# Reading a minibinder interface on a DUF5615 family PIN-like protein

## The starting design

The starting design is a helical minibinder of 65 residues, set against a DUF5615 family PIN-like protein from Bacteroidota.

Target sequence: MKVVVDMCQSPLIADGLRTAGHDATHWPIIGPSNALDEEIARWAVEHDAVVPTHDLDFGDLLAASRAKGPSVIIVREEDTMPERVPGPVLQVLAQFNADLATGSLISMTSQSARVRKLPMH

Starting binder sequence: QHHRSPPSRYYRMMKKKAEKALEIARRRGASREVIEAAERVINSEDEDDEQGDKLMDAKFALLNA

Predicted complex (target, then binder):
Amino acid sequence: MKVVVDMCQSPLIADGLRTAGHDATHWPIIGPSNALDEEIARWAVEHDAVVPTHDLDFGDLLAASRAKGPSVIIVREEDTMPERVPGPVLQVLAQFNADLATGSLISMTSQSARVRKLPMH
Amino acid sequence: QHHRSPPSRYYRMMKKKAEKALEIARRRGASREVIEAAERVINSEDEDDEQGDKLMDAKFALLNA
Repeated sequence: MKVVVDMCQSPLIADGLRTAGHDATHWPIIGPSNALDEEIARWAVEHDAVVPTHDLDFGDLLAASRAKGPSVIIVREEDTMPERVPGPVLQVLAQFNADLATGSLISMTSQSARVRKLPMH
Repeated sequence: QHHRSPPSRYYRMMKKKAEKALEIARRRGASREVIEAAERVINSEDEDDEQGDKLMDAKFALLNA
């Protein structure tokens, strides 16, 4: 899948996703490191990219605007260690491929994922 | 006697965010039903990651209201 990793996360996350065969890019390669969440979201929609992020507020624009995309994976801060992060994201990309293709916000725990279909009502 | 791990950073952050969204929704005059649903989630005694997800849902419902 096409994936954009925000600037607040390690570029190693994008590297790990690429090694697993995904089209993953770290945002600073694409645009300014101080980009607003809205700019990243617009780019992701235009390029059919999924956004894994640990920014708990990233979904707020999706909720408030009732947007149909981009699909977002919320990674918890305690799971953002570089040695951990690609695994859970890879698991979500594999398991929820169809939901991510049609617009979903997915939040993860160590035991499960919660899928919220977009647009939120 | 509940010998639970301390609340996670995820739970604590989500509780603060949901409380802020509730305050904003009250000022905007959101419906009593929306406010009461969010209050039930925010005032829950549960403090685990599952409660963190319920708090996220409550925040989104308040923002969408």

All structures here are computed, and every statement about binding is a prediction drawn from a modelled interface, not a measurement.

The binder meets the target with its first and third helices. On the first, Tyr10, Met13, Met14 and Lys17 gather around target Leu56, while Arg9 and Lys17 form salt bridges with target Glu77 and Asp57, respectively. On the third, Asp53 and Asp57 face the target's Arg76, Arg114 and Arg116, and Lys59 faces its Asp57 and Asp60. Binder Phe60 lies among target Gly59, Ala63, Leu105, Arg116 and Met120, and binder Asn64 reaches the target's C-terminal end.

Each trial makes substitutions in the best binder so far, called the incumbent, and is compared with it.

## Trial 1: p.Met14Trp

With p.Met14Trp, predicted affinity falls sharply. Binder Met14 rests against target Leu56, but the tryptophan variant cannot be placed reliably on the target. A rigid indole may be too large for a spot that accommodates flexible methionine.

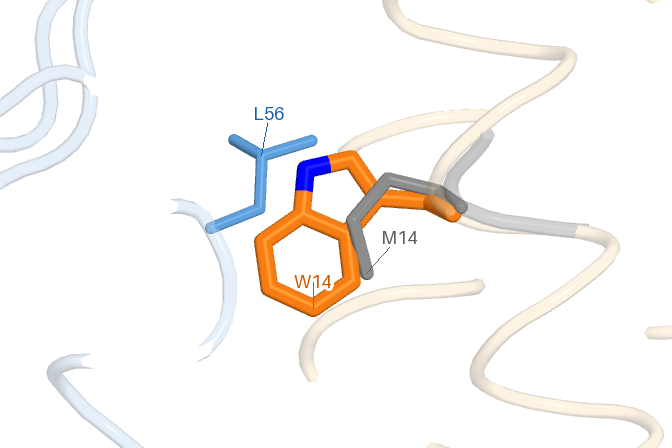
The p.Met14Trp variant is laid onto the earlier pose near target Leu56, with the old side chain gray, the new one orange and target residues blue. Only one of the repeated predictions is pictured each time, with dashes for its possible hydrogen bonds; some don't hold up in repeat predictions, and the text doesn't count them.

## Trial 2: p.Met56Trp and p.Lys59Tyr

Together, p.Met56Trp and p.Lys59Tyr make predicted binding much weaker. In the incumbent, Met56 leans on target Arg116, and Lys59 pairs with target Asp57 and Asp60 while hydrogen bonding to the backbone of target Leu56. The variant has no dependable pose. Added bulk or lost charge could be responsible, and the two substitutions cannot be judged separately.

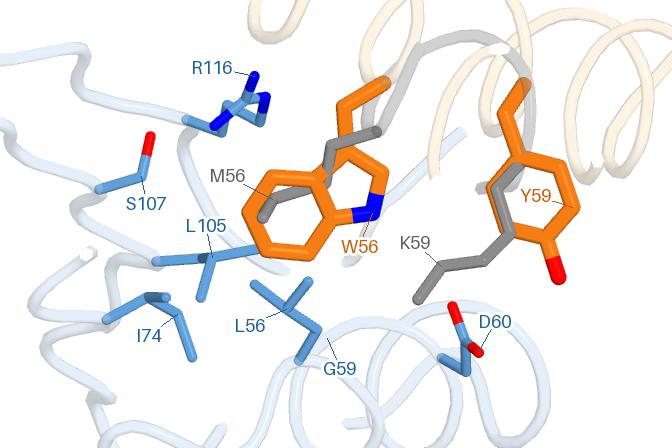
Substitutions p.Met56Trp and p.Lys59Tyr appear with target Leu56, Asp60, Leu105 and Arg116.

## Trial 3: p.Lys17Ala and p.Phe60Met

Predicted affinity drops steeply for p.Lys17Ala combined with p.Phe60Met. Alanine cannot make the lysine's salt bridge to target Asp57, and methionine replaces the ring that sits by target Leu105 and Met120. The modelled arrangement becomes uncertain, and this trial alone cannot apportion the loss.

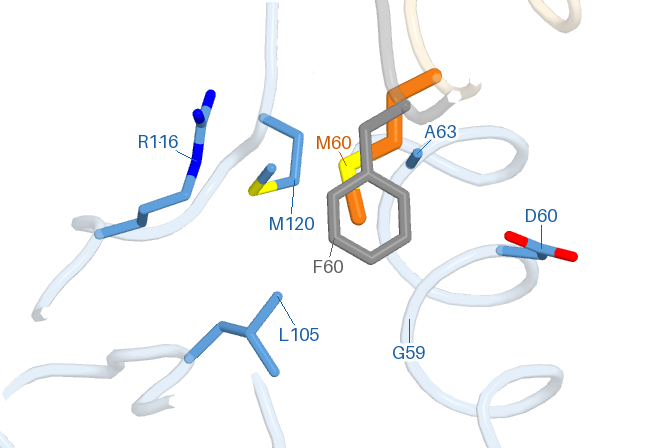
The p.Phe60Met substitution is shown among target Gly59, Ala63, Leu105, Arg116 and Met120.

## Trial 4: p.Asn64Gln

Predicted affinity rises with p.Asn64Gln. The asparagine hydrogen bonds to target Arg66 and the backbone of Met120 and His121. Glutamine, one methylene longer, keeps the Met120 bond, adds one to the backbone of target Ala63, and nestles against Ala63 and Arg66. The extra reach plausibly suits these backbone groups.

Elsewhere, binder Asp53 gains a salt bridge with target Arg116, and binder Asp49 no longer sits near the like-charged target Glu78. This variant becomes the incumbent.

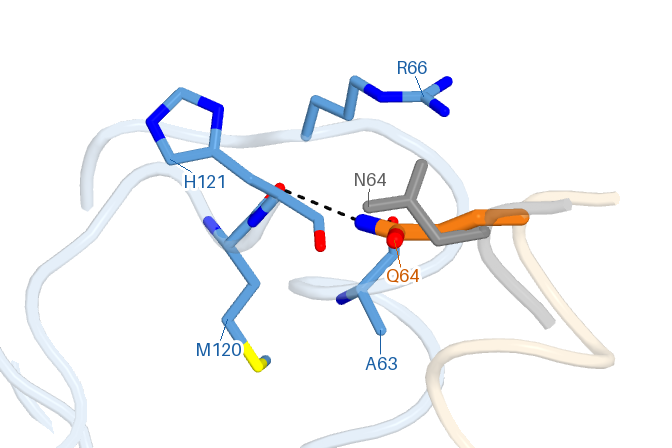
Target Ala63, Arg66, Met120 and His121 surround p.Asn64Gln.

## Trial 5: p.Asp57Gln

The p.Asp57Gln substitution leaves predicted binding far weaker. Binder Asp57 forms salt bridges with target Arg114 and Arg116, both on strands; with glutamine, no convincing complex emerges. A neutral amide can hydrogen bond but cannot offset the arginines' charge, which suggests that the carboxylate matters.

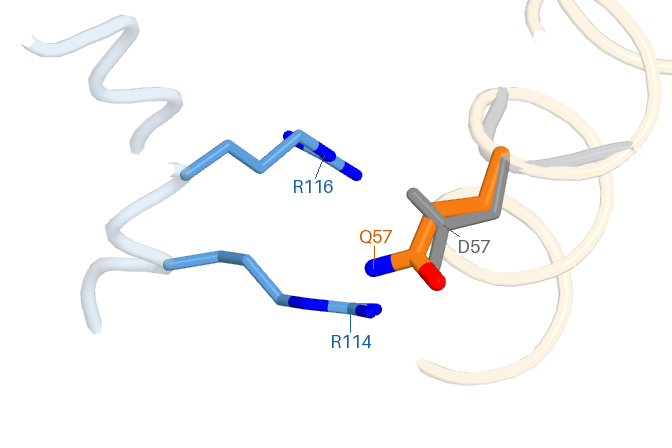
The p.Asp57Gln variant is overlaid on the earlier pose beside target Arg114 and Arg116.

## Trial 6: p.Asp53Tyr

For p.Asp53Tyr, predicted affinity falls. Tyrosine lies against target Ser107, Thr109 and Arg114 and hydrogen bonds to Thr109 and Ser112, but it gives up the aspartate's salt bridges to target Arg76 and Arg116. The binder's first helix loses contacts too. The new surface apparently does not repay these losses.

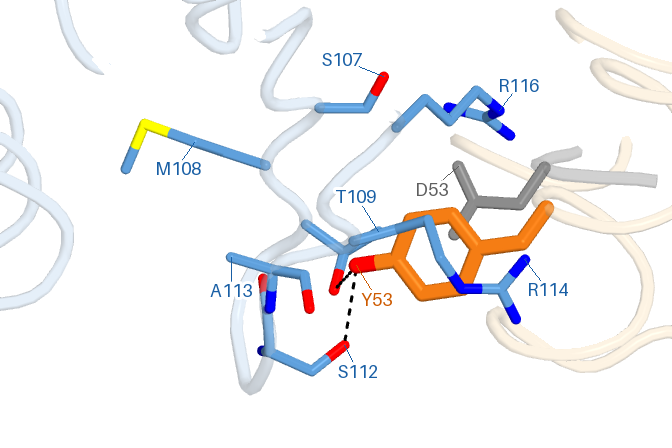
The p.Asp53Tyr substitution is drawn with target Ser107, Thr109, Ser112, Arg114 and Arg116.

## Trial 7: p.Met14Ala

Predicted binding is essentially unchanged by p.Met14Ala. Alanine only grazes target Leu56, while binder Met56 shifts its contact from target Arg116 to Leu56, perhaps compensating. Read with the tryptophan result, position 14 seems to tolerate lost volume much better than added bulk. The incumbent keeps Met14.

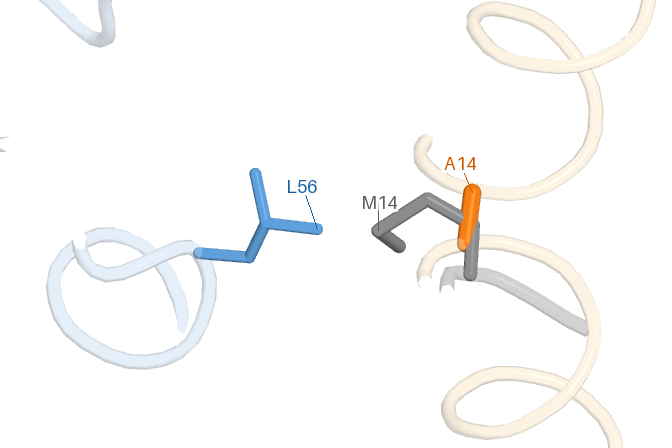
Target Leu56 is shown next to p.Met14Ala.

## Trial 8: p.Lys59Ile

A large fall in predicted affinity follows p.Lys59Ile. The lysine's polar contacts with target Asp57, Asp60 and the Leu56 backbone are impossible for isoleucine's side chain, and the variant finds no trustworthy pose. A branched hydrocarbon is probably a poor neighbour for this acidic patch.

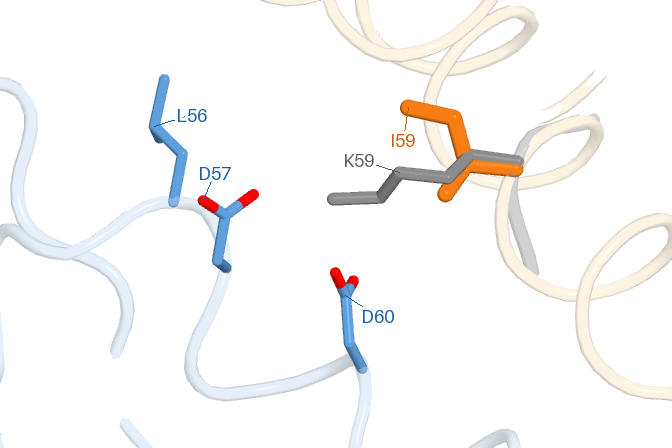
The p.Lys59Ile variant is superimposed on the earlier pose near target Leu56, Asp57 and Asp60.

## Trial 9: p.Gln64Lys

Predicted binding is weaker with p.Gln64Lys. Lysine touches target Ala63, Met120 and His121 and bonds to the His121 backbone, but glutamine's hydrogen bonds to the Ala63 and Met120 backbone disappear. An amide may fit those groups better, and a positive charge may be unwelcome near target Arg66.

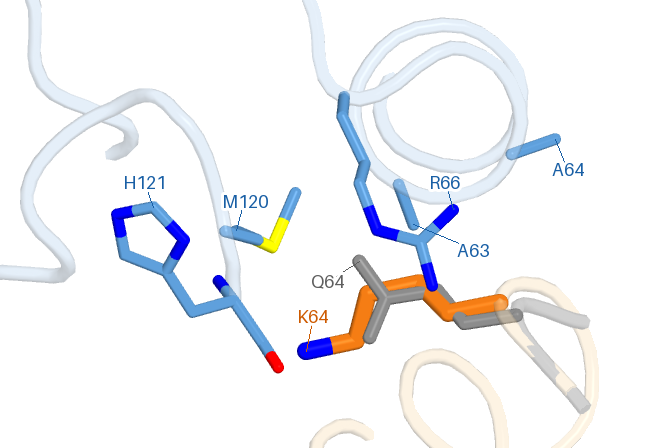
The p.Gln64Lys substitution appears beside target Ala63, Arg66, Met120 and His121.

## Trial 10: p.Phe60Met

On its own, p.Phe60Met leaves predicted affinity about level. Methionine touches the same target residues as phenylalanine, so a flexible nonpolar chain seems able to stand in for the ring. The incumbent retains Phe60. This result points toward p.Lys17Ala as the main liability in trial 3, although that trial used the Asn64 background and the alanine is not tested alone.

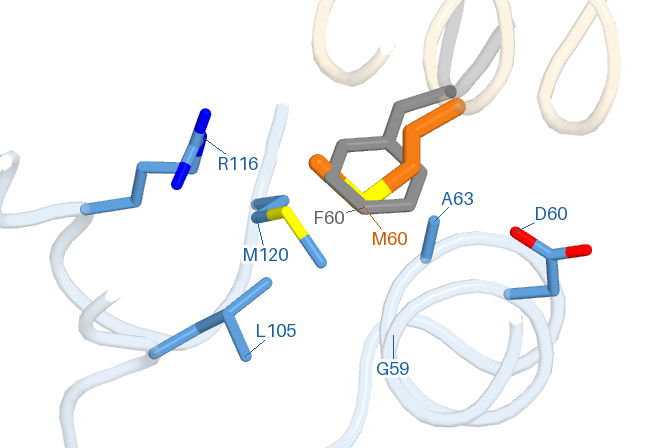
Target Gly59, Ala63, Leu105, Arg116 and Met120 frame p.Phe60Met.

## Trial 11: p.Lys59Ala

With p.Lys59Ala, predicted binding weakens greatly. Alanine makes no lasting contact with the target. Binder Lys17 picks up a salt bridge to target Asp60, and binder Arg9 trades target Glu77 for Asp79, without rescuing the design. Since small alanine fares as poorly as isoleucine, the missing polar group is a likelier explanation than crowding.

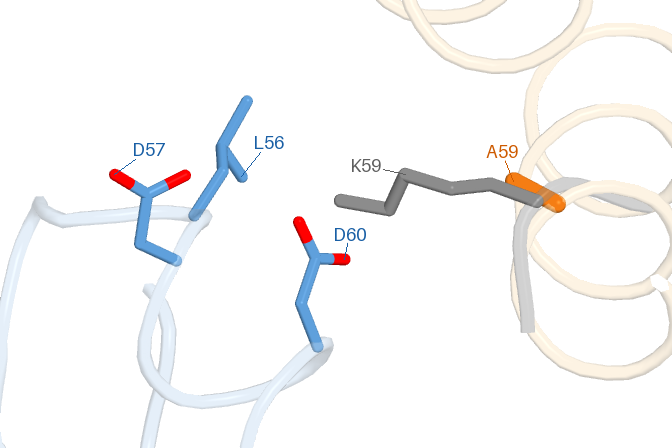
The p.Lys59Ala substitution is shown with target Leu56, Asp57 and Asp60.

## Trial 12: p.Lys54Gln

Predicted affinity holds steady after p.Lys54Gln. Both side chains merely brush target Arg114, so the charge at this peripheral position appears to matter little. The incumbent stands.

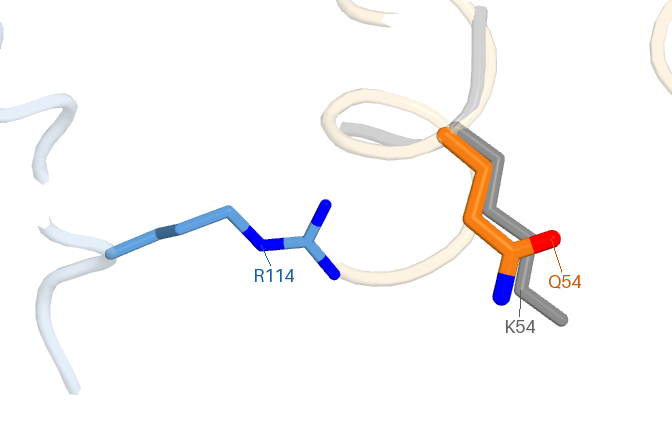
Target Arg114 is drawn near p.Lys54Gln.

## Trial 13: p.Lys17Trp

Introducing p.Lys17Trp lowers predicted affinity substantially. Lysine lies along target Leu56 and pairs with target Asp57, whereas tryptophan settles against target Asp55 with no charge to offer. Binder Tyr10 and Met13 also lose their hold on Leu56. Like trial 3, this is consistent with a need for a positive side chain at position 17, though bulk may contribute here.

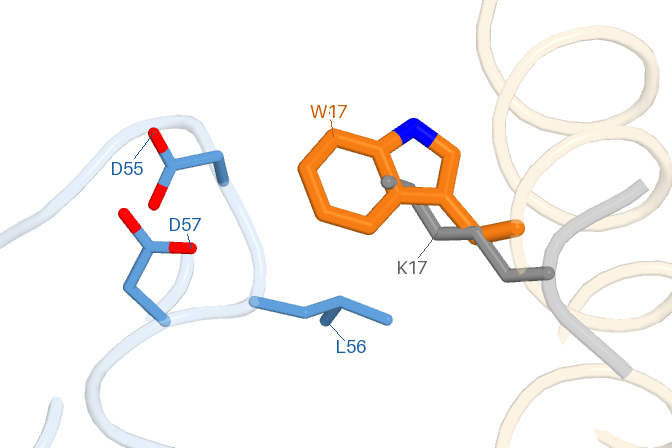
The p.Lys17Trp substitution appears alongside target Asp55, Leu56 and Asp57.

## Trial 14: p.Phe60Trp

Predicted binding is far weaker for p.Phe60Trp. Tryptophan keeps the phenylalanine's partners and adds a hydrogen bond to target Asp60, so its local contacts do not explain the fall. However, binder Arg9, Tyr10 and Lys17 each lose contacts, suggesting that the larger ring disturbs how the binder is seated.

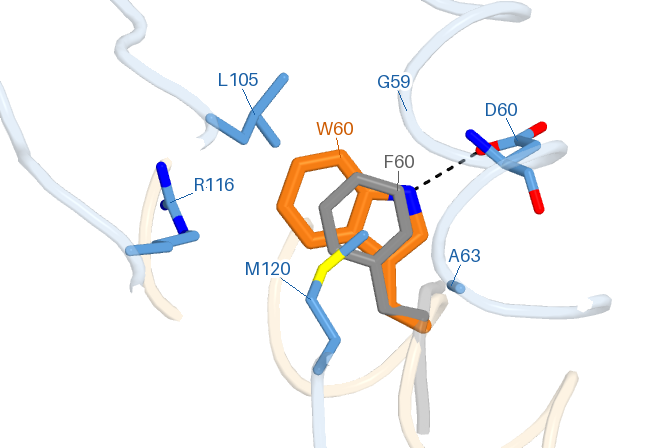
The p.Phe60Trp substitution sits among target Gly59, Asp60, Ala63, Leu105, Arg116 and Met120.

## Trial 15: p.Phe60Ile and p.Gln64Ala

Predicted affinity declines when p.Phe60Ile is paired with p.Gln64Ala. Of the phenylalanine's partners, isoleucine reaches only target Met120. Alanine touches target His121 and bonds to Arg66 through its own backbone, but lacks glutamine's side-chain hydrogen bonds. Both residues may be too short, though neither can be blamed individually.

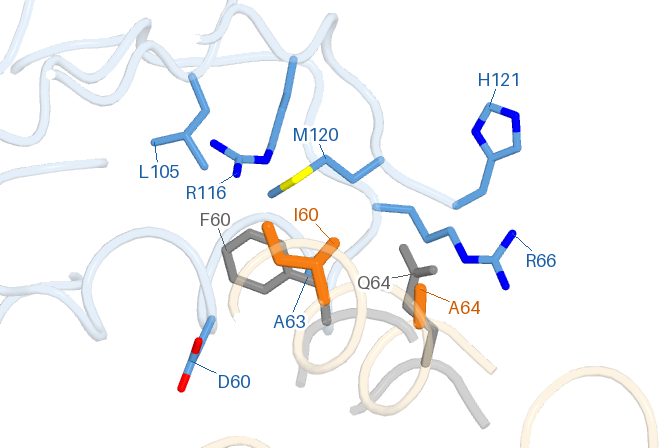
Substitutions p.Phe60Ile and p.Gln64Ala are shown with target Ala63, Arg66, Leu105, Met120 and His121.

## Trial 16: p.Met56Tyr

The p.Met56Tyr variant has much weaker predicted binding. Methionine rests against target Arg116, but with tyrosine the binder's placement becomes unreliable. An aromatic ring may not fit against the target's strands here, which could also account for the tryptophan variant of trial 2.

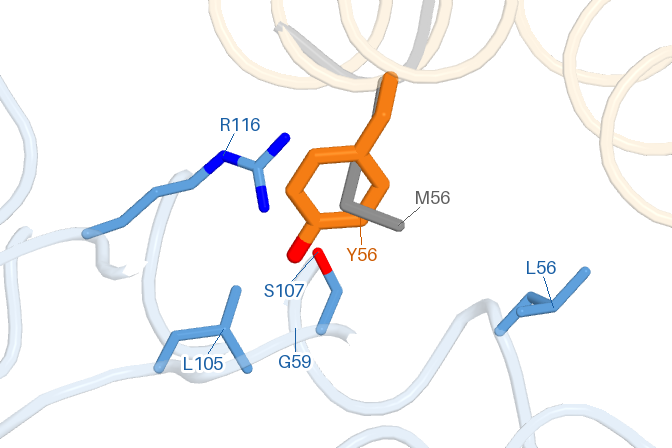
The p.Met56Tyr variant is set onto the earlier pose near target Leu56, Leu105, Ser107 and Arg116.

## Trial 17: p.Tyr10Asn

With p.Tyr10Asn, predicted affinity stays much the same. Asparagine gives up the ring's contact with target Leu56 but remains against target Arg76 and hydrogen bonds to its backbone. Binder Arg9 loses its salt bridge to target Glu77 while gaining a backbone bond to Glu78. These exchanges seem to balance, and the incumbent keeps Tyr10.

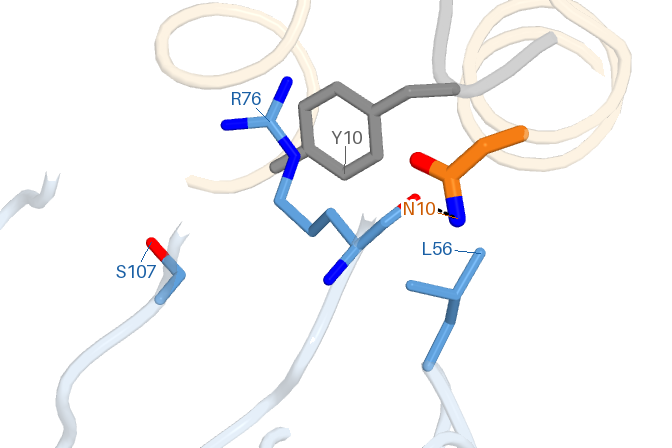
Target Leu56, Arg76 and Ser107 are drawn around p.Tyr10Asn.

## Trial 18: p.Leu63Asn

Predicted affinity falls a long way with p.Leu63Asn. Leucine lies against target Asp60, and the asparagine variant has no well-defined position on the target. That modest contact hardly explains so large an effect. Leucine may also support the binder's helix, which asparagine tends to favor less.

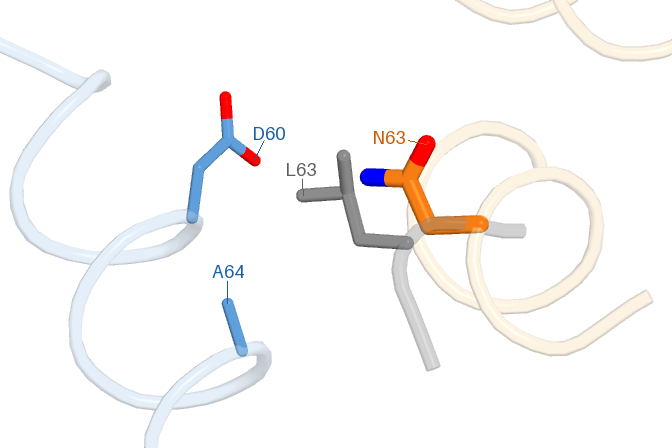
The p.Leu63Asn substitution is shown near target Asp60 and Ala64.

## Trial 19: p.Ser5Pro and p.Lys59Asn

The combination of p.Ser5Pro and p.Lys59Asn makes predicted binding stronger. Asn59 replaces the lysine's salt bridges with a hydrogen bond to target Asp60, and binder Lys17 now pairs with both target Asp57 and Asp60. Position 59 can therefore do without a charge in this setting, perhaps because asparagine supplies the hydrogen bond that isoleucine and alanine cannot.

Position 5, in a loop, has no persistent target contact before or after, although proline might stiffen that loop. Neither substitution is isolated, so they share the credit, and both are carried forward.

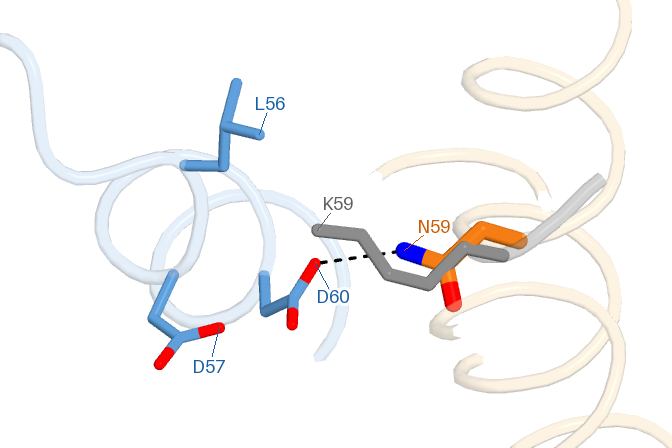
The p.Lys59Asn substitution appears with target Leu56, Asp57 and Asp60.

## The resulting design

The best design overall carries p.Ser5Pro, p.Lys59Asn and p.Asn64Gln. Its predicted binding is far stronger than that of the starting design, and its interface is modelled with confidence.

Final binder sequence: QHHRPPPSRYYRMMKKKAEKALEIARRRGASREVIEAAERVINSEDEDDEQGDKLMDANFALLQA

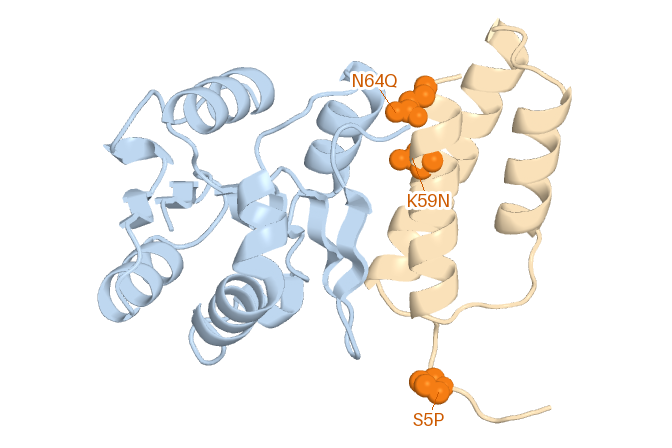
The final complex shows the target in pale blue, the binder in pale orange and the side chains that differ from the start as orange spheres.

## What this target wants from a binder

The predictions favor matching the target's two charged patches. Its Arg114 and Arg116 call for carboxylates, above all at binder position 57, with aspartate also preferred to tyrosine at 53. Its Asp57 and Asp60 are best served by binder Lys17 and a hydrogen-bond donor at 59, either lysine or, alongside Pro5, asparagine.

Nonpolar contacts appear to need a close fit: phenylalanine or methionine at binder position 60, methionine at 56 and leucine at 63. At 64, glutamine is favored for reaching the backbone of target Ala63 and Met120. Binder positions 10, 14 and 54 accept the smaller or neutral replacements tried.

The predictions argue against tryptophan at binder positions 14, 17 and 60, aromatic rings at 56, nonpolar residues at 59, asparagine at 63, lysine at 64 and loss of the charge at 57.